Student: What surface does the binder cover on this target, the bacterial ribonuclease VapC?

Tutor: A mostly helical patch, with phenylalanines and other hydrophobic side chains in the middle and charged residues around the rim. The binding effects we discuss, like the structures, come from computation rather than measurement.

Student: Here is the target: MIFDTDVLIWTFRGSRKAAACIEGSEDRSISVISLMELLQGARDGRDARLIKDFLRSFGFRTVPLTENIGHRAVIYMEQHALRSGLRVADALIAATAVENVQPLLSGDSRHFRTIAGLDLIAFKS

And the starting design, a 92-residue minibinder: MVDKIIDFLSKAAGDSEIMGFGVNYLKEKFKNKKLKKKFEKELKEFLKKSDDPEKLRDFWEKFSKENGLPNMGSILLTEPIKKELFDFLKSQ

Folding the sequences together gives this model.
Amino acid sequence: MIFDTDVLIWTFRGSRKAAACIEGSEDRSISVISLMELLQGARDGRDARLIKDFLRSFGFRTVPLTENIGHRAVIYMEQHALRSGLRVADALIAATAVENVQPLLSGDSRHFRTIAGLDLIAFKS
Amino acid sequence: MVDKIIDFLSKAAGDSEIMGFGVNYLKEKFKNKKLKKKFEKELKEFLKKSDDPEKLRDFWEKFSKENGLPNMGSILLTEPIKKELFDFLKSQ
């Protein structure tokens, strides 16, 4: 299962539902894009280290970008950016889930709902 | 003993969201009385045998692995908290 960035943010903010989703999963992954977004939001070097330690403690795998992920994300941007406001990060995360044949768990499902072939699991915090 | 550790770490966490998560995770897991007693017993044995604060993280990692838990010690036992908690526990 690939976890969208917001599910981890909700977990950090004390959401018991988000934490239960993480703890209940046996196969935990994030896109490298989600890792970059978490690090971008870090307040300082200690916060950045704690983010990495959290991911390690729960055994999250970070899924790298590949050529096929990049190609698919461009297709998603062509189809959805102007119509529904799909952001670059969302396109790359969705493409990661599809190319890896994994469901995507996200709390902000509006942008993902229109992507054909995406196994989207909506999370409500 | 666990309650004292949680209280210490809650104060040390301050406004850190991730450390706050770690503290709350421990609170929830140690509602299991069997797990709580096991941790307290093994921690007391560790403290009798060691004067080295650096080994507290190793103890916590080993306990977590043996009991199928994520290693909250990696989040909660950062410097200087590791040494301060060790010294606090030894002063009991």

What does Glu17Asp, in the binder's second helix, do?

Tutor: It is predicted to bind worse, so we keep the start. Both residues lie against the target's Phe12, but aspartate is a carbon shorter, probably offering the ring less nonpolar surface.

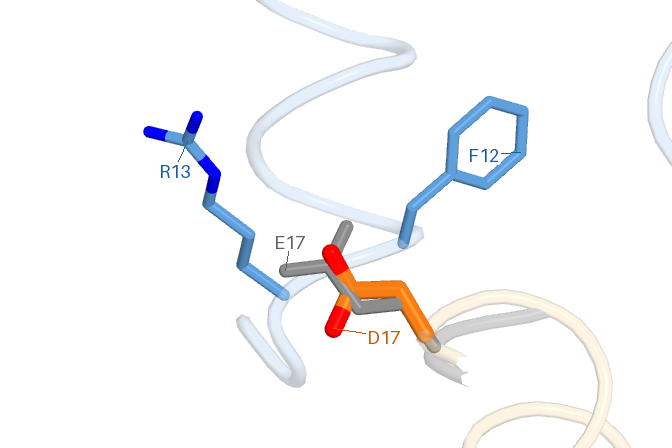
Glu17Asp beside target Phe12 and Arg13, with the old side chain gray, the new one orange and target residues blue. Throughout, dashed lines are the polar contacts of just the one model drawn; the text goes by what most predictions agree on, which may be fewer bonds.

Student: And Asn71Asp, in a binder loop?

Tutor: It is predicted to be tolerated, with essentially no difference, and isn't kept. These similarly shaped residues both make a backbone hydrogen bond with target Ser57, though binder Glu17 loses touch with target Phe12.

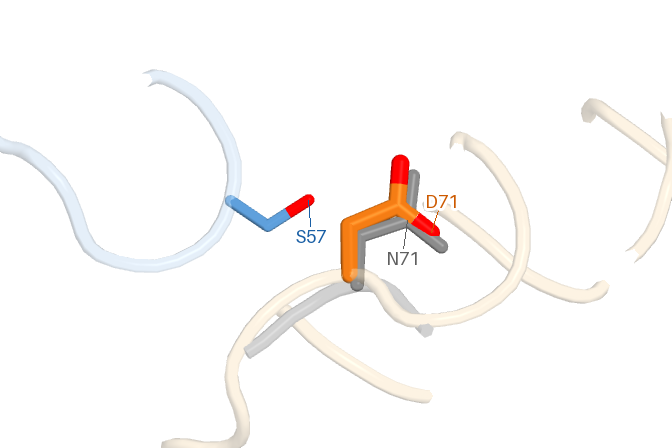
Asn71Asp with target Ser57.

Student: What about Pro70Leu, next door?

Tutor: The modelled interaction gets weaker. Proline rests against target Ser57 and Phe58, whereas the leucine variant can't be placed reliably. Proline's rigid ring may hold this loop in shape.

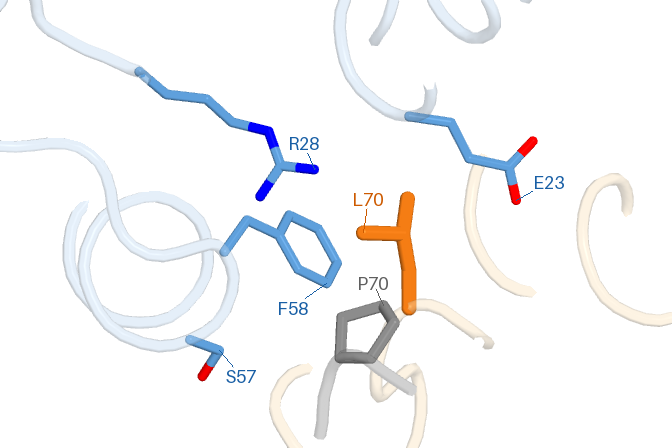
Pro70Leu with target Glu23, Arg28, Ser57 and Phe58.

Student: How does Tyr25Lys, in the second helix, fare?

Tutor: It is predicted to be very damaging. Tyrosine hydrogen-bonds to target Glu23 and lies against both that residue and Phe58. Lysine could pair with the acid in principle, but the variant's position is uncertain, suggesting that charge can't replace the ring.

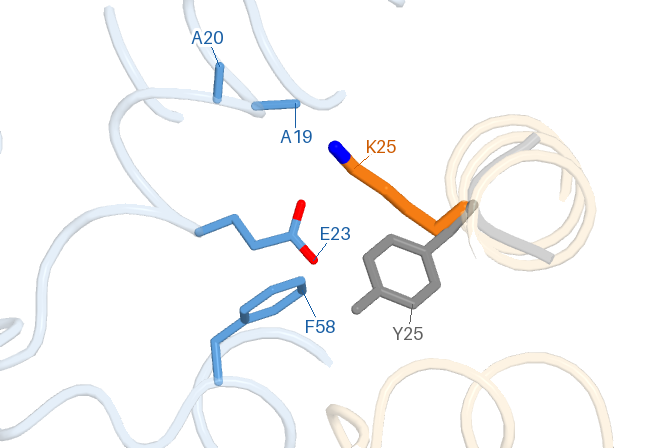
Tyr25Lys, laid onto the earlier design's pose, with target Ala19, Ala20, Glu23 and Phe58.

Student: Suppose we combine Met19Leu, Phe21Ser and Ser74Tyr.

Tutor: That design is predicted to bind far worse. Originally, Met19 touches target Leu50, Phe21 sits among target Thr11, Phe54 and Phe58, and Ser74, in the binder's fifth helix, hydrogen-bonds to target Ser57. No dependable arrangement emerges afterwards. Losing a ring or crowding the serine's site could each hurt, but this round can't separate the changes.

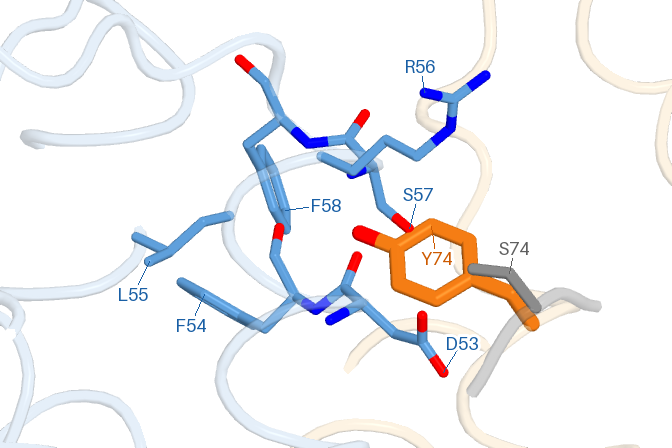
Ser74Tyr, laid onto the earlier design's pose, with target residues Asp53 through Phe58.

Student: What happens with Thr78Asp, in the loop after the fifth helix?

Tutor: It is predicted to improve binding, and becomes the best design so far. Threonine only grazes target Leu50, while aspartate forms a salt bridge with target Arg49. An acid appears well suited to this arginine-rich edge.

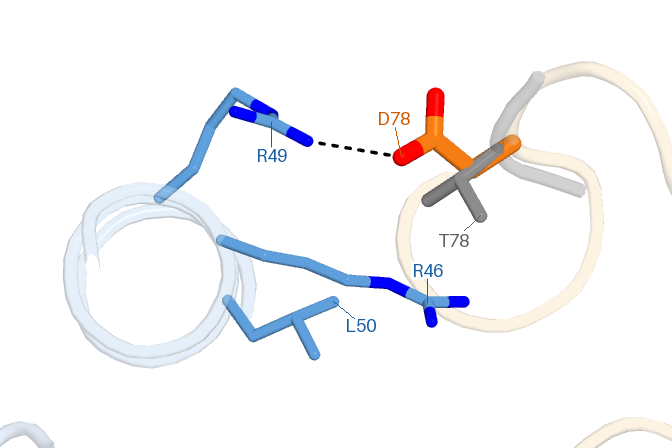
Thr78Asp with target Arg46, Arg49 and Leu50.

Student: Building on that, what about Lys29Arg in the second helix?

Tutor: It is predicted to impair binding, so lysine stays. Lysine forms a salt bridge with target Glu23. Arginine makes no lasting contact, and binder Tyr25 also loses its hydrogen bond to Glu23. Despite the matching charge, the broader tip may fit poorly.

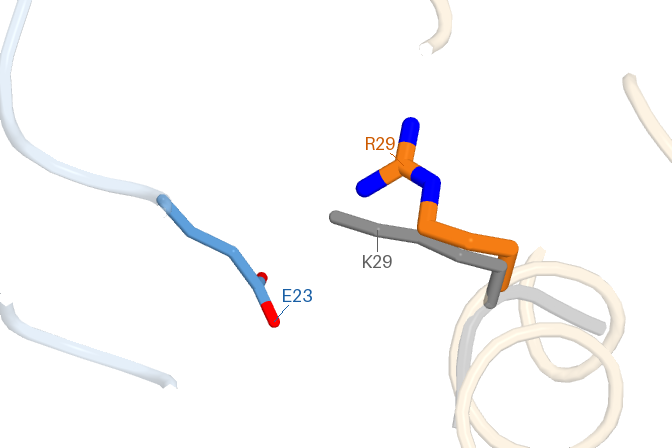
Lys29Arg with target Glu23.

Student: And Phe21Tyr, Asn71Asp and Ile75Leu together?

Tutor: The modelled interaction gets stronger, and all three are carried forward. Tyr21 keeps the ring contacts with target Thr11, Phe54 and Phe58 and adds a hydrogen bond to Glu23. Asp71 gains a backbone-to-backbone bond with target Ser57, and Leu75, like isoleucine, lies against target Asp53 and Phe54.

Elsewhere, binder Ala12 makes a backbone hydrogen bond with target Arg46, and binder Ser74 bonds to target Arg56. Binder Tyr25 and Lys29 give up their polar links to Glu23, and Tyr25 leaves Phe58. The new hydroxyl is a plausible contributor, but no single change can claim the gain.

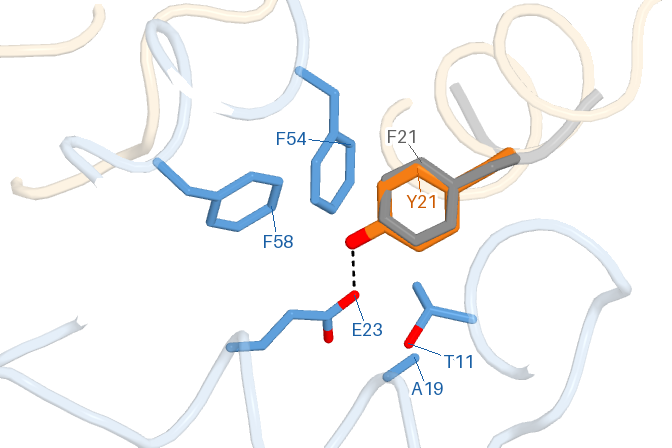
Phe21Tyr with target Thr11, Ala19, Glu23, Phe54 and Phe58.

Student: What does Ser74Trp do?

Tutor: It is predicted to bind much worse. Serine's hydrogen bond to target Arg56 disappears, tryptophan finds no stable partner, and the binder sits differently on the target. There is probably no room for a large ring in the earlier arrangement.

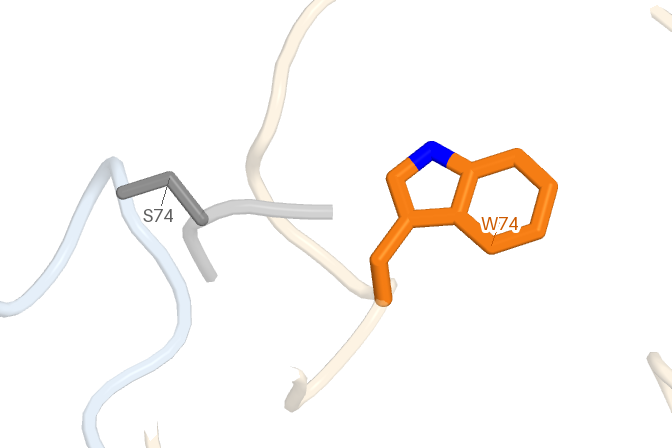
Ser74Trp, with the old binder laid onto the new pose and no target residue close enough to be drawn.

Student: How about Tyr21Trp, Asp71Asn and Ile81Arg?

Tutor: Together they are predicted to be highly damaging. Trp21 keeps the nonpolar contacts but lacks the bond to target Glu23, which binder Tyr25 and Lys29 engage again. Asn71 retains the bonds to target Ser57. In the sixth helix, Ile81 only brushes target Arg46, whereas Arg81 puts positive charge near both Arg46 and Arg49. Repulsion and the lost hydroxyl are both possible causes.

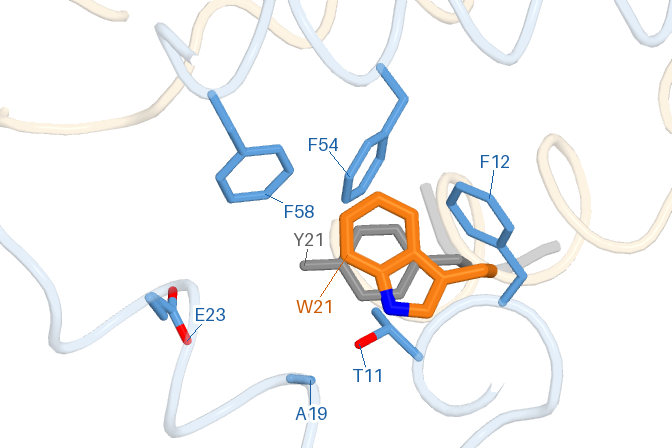
Tyr21Trp with target Thr11, Phe12, Ala19, Glu23, Phe54 and Phe58.

Student: And Gly22Ala, in the second helix?

Tutor: This is predicted to be advantageous, giving a new best design so far. Neither residue makes a persistent target contact. Alanine favors helices more than glycine does, so it may steady the helix carrying Tyr21.

The binder's Pro70 and Ser74 regain contact with target Ser57, and its Met72 with target Phe58. Meanwhile, the bonds from Ala12 to Arg46 and Ser74 to Arg56 go, as does Asp71's backbone-to-backbone bond. The effect seems indirect.

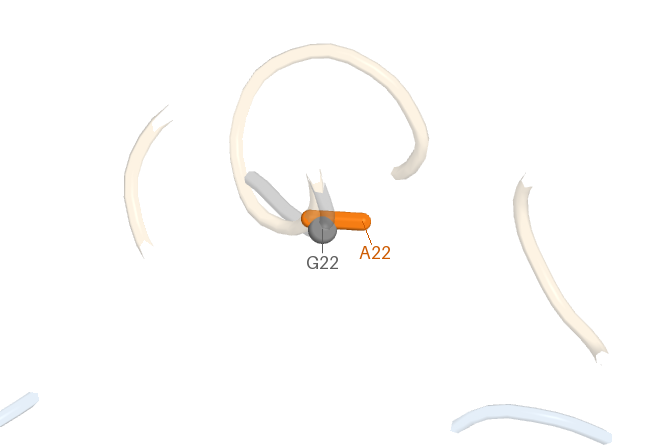
Gly22Ala, with no target residue close enough to be drawn.

Student: What comes of Tyr21Leu?

Tutor: The modelled interaction gets far weaker, and the binder's placement becomes uncertain. Leucine is hydrophobic, but it has neither the broad ring that meets target Thr11, Phe54 and Phe58 nor a hydroxyl for Glu23. Hydrophobicity alone seems insufficient.

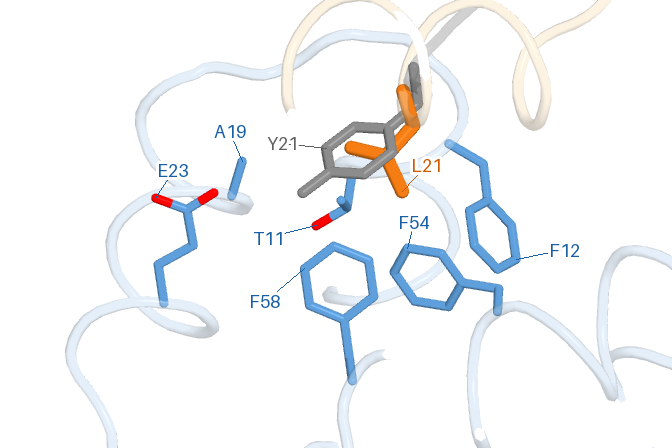
Tyr21Leu with target Thr11, Phe12, Ala19, Glu23, Phe54 and Phe58.

Student: And Met72Ile, in the fifth helix?

Tutor: It is predicted to bind worse. Both side chains touch target Phe58, but binder Pro70 loses contact with target Ser57, and the binder's Arg57 comes near the target's like-charged Arg56. Branched isoleucine may settle less easily than flexible methionine.

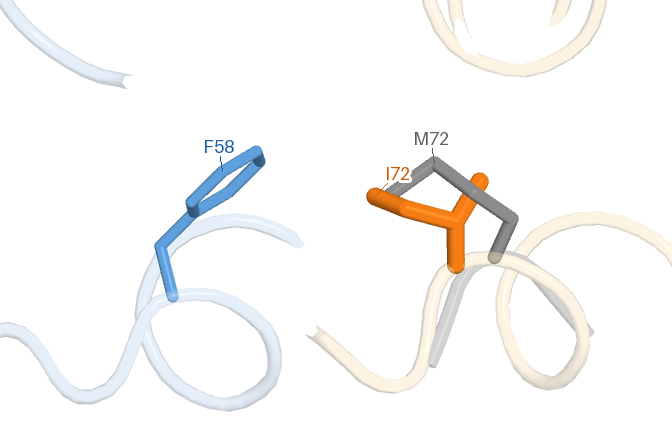
Met72Ile with target Phe58.

Student: What about Asp15Glu, Tyr21Phe and Glu61Lys?

Tutor: The combination is predicted to impair binding severely. In a binder loop, Asp15 forms a salt bridge with target Arg43, which Glu15 scarcely contacts. Phe21 keeps the ring contacts without the bond to target Glu23. Position 61, in the fourth helix, stays clear of the target either way.

Binder Tyr25 and Lys29 return to Glu23, and Asp71 regains its backbone-to-backbone bond, but Pro70 and Ser74 let go of target Ser57, and Met72 of Phe58. The blame can't be assigned to one change.

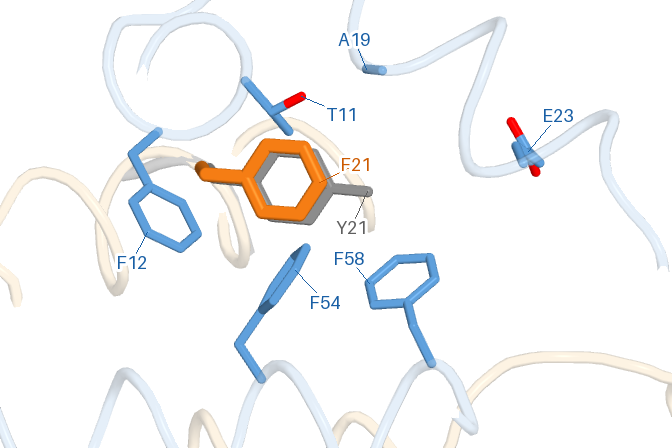
Tyr21Phe with target Thr11, Phe12, Ala19, Glu23, Phe54 and Phe58.

Student: How does Asp71Gln fare?

Tutor: It is predicted to bind far worse. The backbone hydrogen bond with target Ser57 survives, but binder Met19 loses target Leu50, and binder Ser74 loses Ser57. Since asparagine and aspartate were about equivalent earlier, length may matter more than charge in this loop.

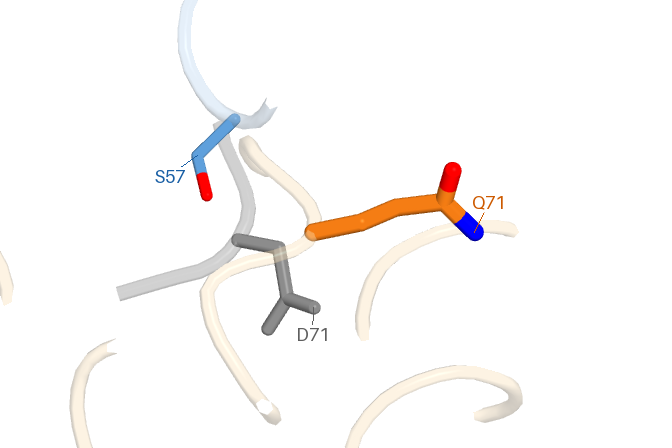
Asp71Gln with target Ser57.

Student: And Tyr21His?

Tutor: The modelled interaction gets much weaker. Histidine touches target Thr11 and Phe54 and hydrogen-bonds to Thr11's backbone, but reaches neither Phe58 nor Glu23. Binder Lys29 regains its salt bridge to Glu23, while Tyr25 loses that residue and Ser74 loses target Ser57. The smaller, more polar ring probably can't span the site.

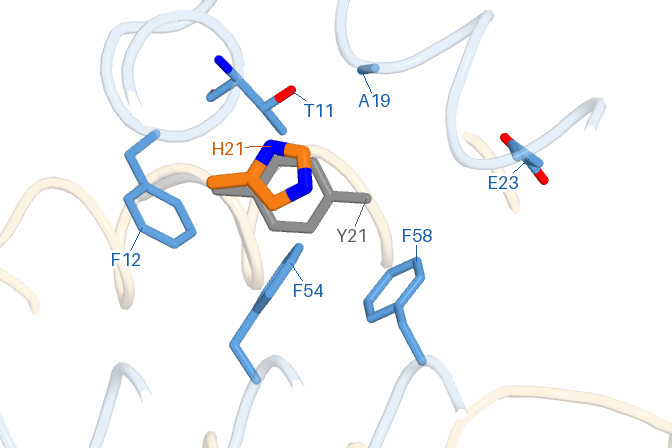
Tyr21His with target Thr11, Phe12, Ala19, Glu23, Phe54 and Phe58.

Student: Which design comes out best overall?

Tutor: The one carrying Phe21Tyr, Gly22Ala, Asn71Asp, Ile75Leu and Thr78Asp. It is predicted to bind far better than the start, with a confidently modelled interface.

Its sequence is: MVDKIIDFLSKAAGDSEIMGYAVNYLKEKFKNKKLKKKFEKELKEFLKKSDDPEKLRDFWEKFSKENGLPDMGSLLLDEPIKKELFDFLKSQ

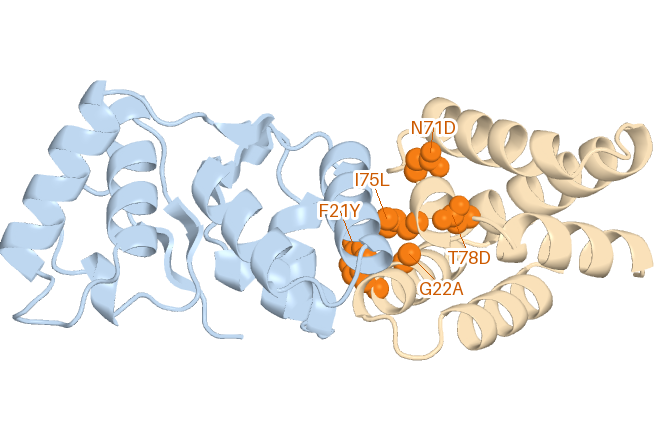
The whole final complex, with the target pale blue, the binder pale orange and side chains that differ from the start as orange spheres.

Student: So what does this target want from a binder?

Tutor: The predictions favor nonpolar cover for the target's Phe12, Leu50, Ile51, Phe54 and Phe58, supplied by the binder's Ile18, Met19, Tyr21, Met72 and Leu75, with Glu17 also against Phe12. Tyrosine suits position 21, where its ring meets the hydrophobic patch and its hydroxyl reaches target Glu23. Alongside it, they favor helix-forming Ala22, the ring of Tyr25 and lysine at 29.

Near target Ser57, they favor rigid Pro70, a short residue at 71 and small Ser74. At the rim, binder Asp15 and Asp78 pair with target Arg43 and Arg49.

They disfavor leucine or histidine at 21, a shorter side chain at 17, branching at 72 and bulk at 74. Positive charge near target Arg46 and Arg49 also looks unfavorable, though that evidence comes only from combined changes.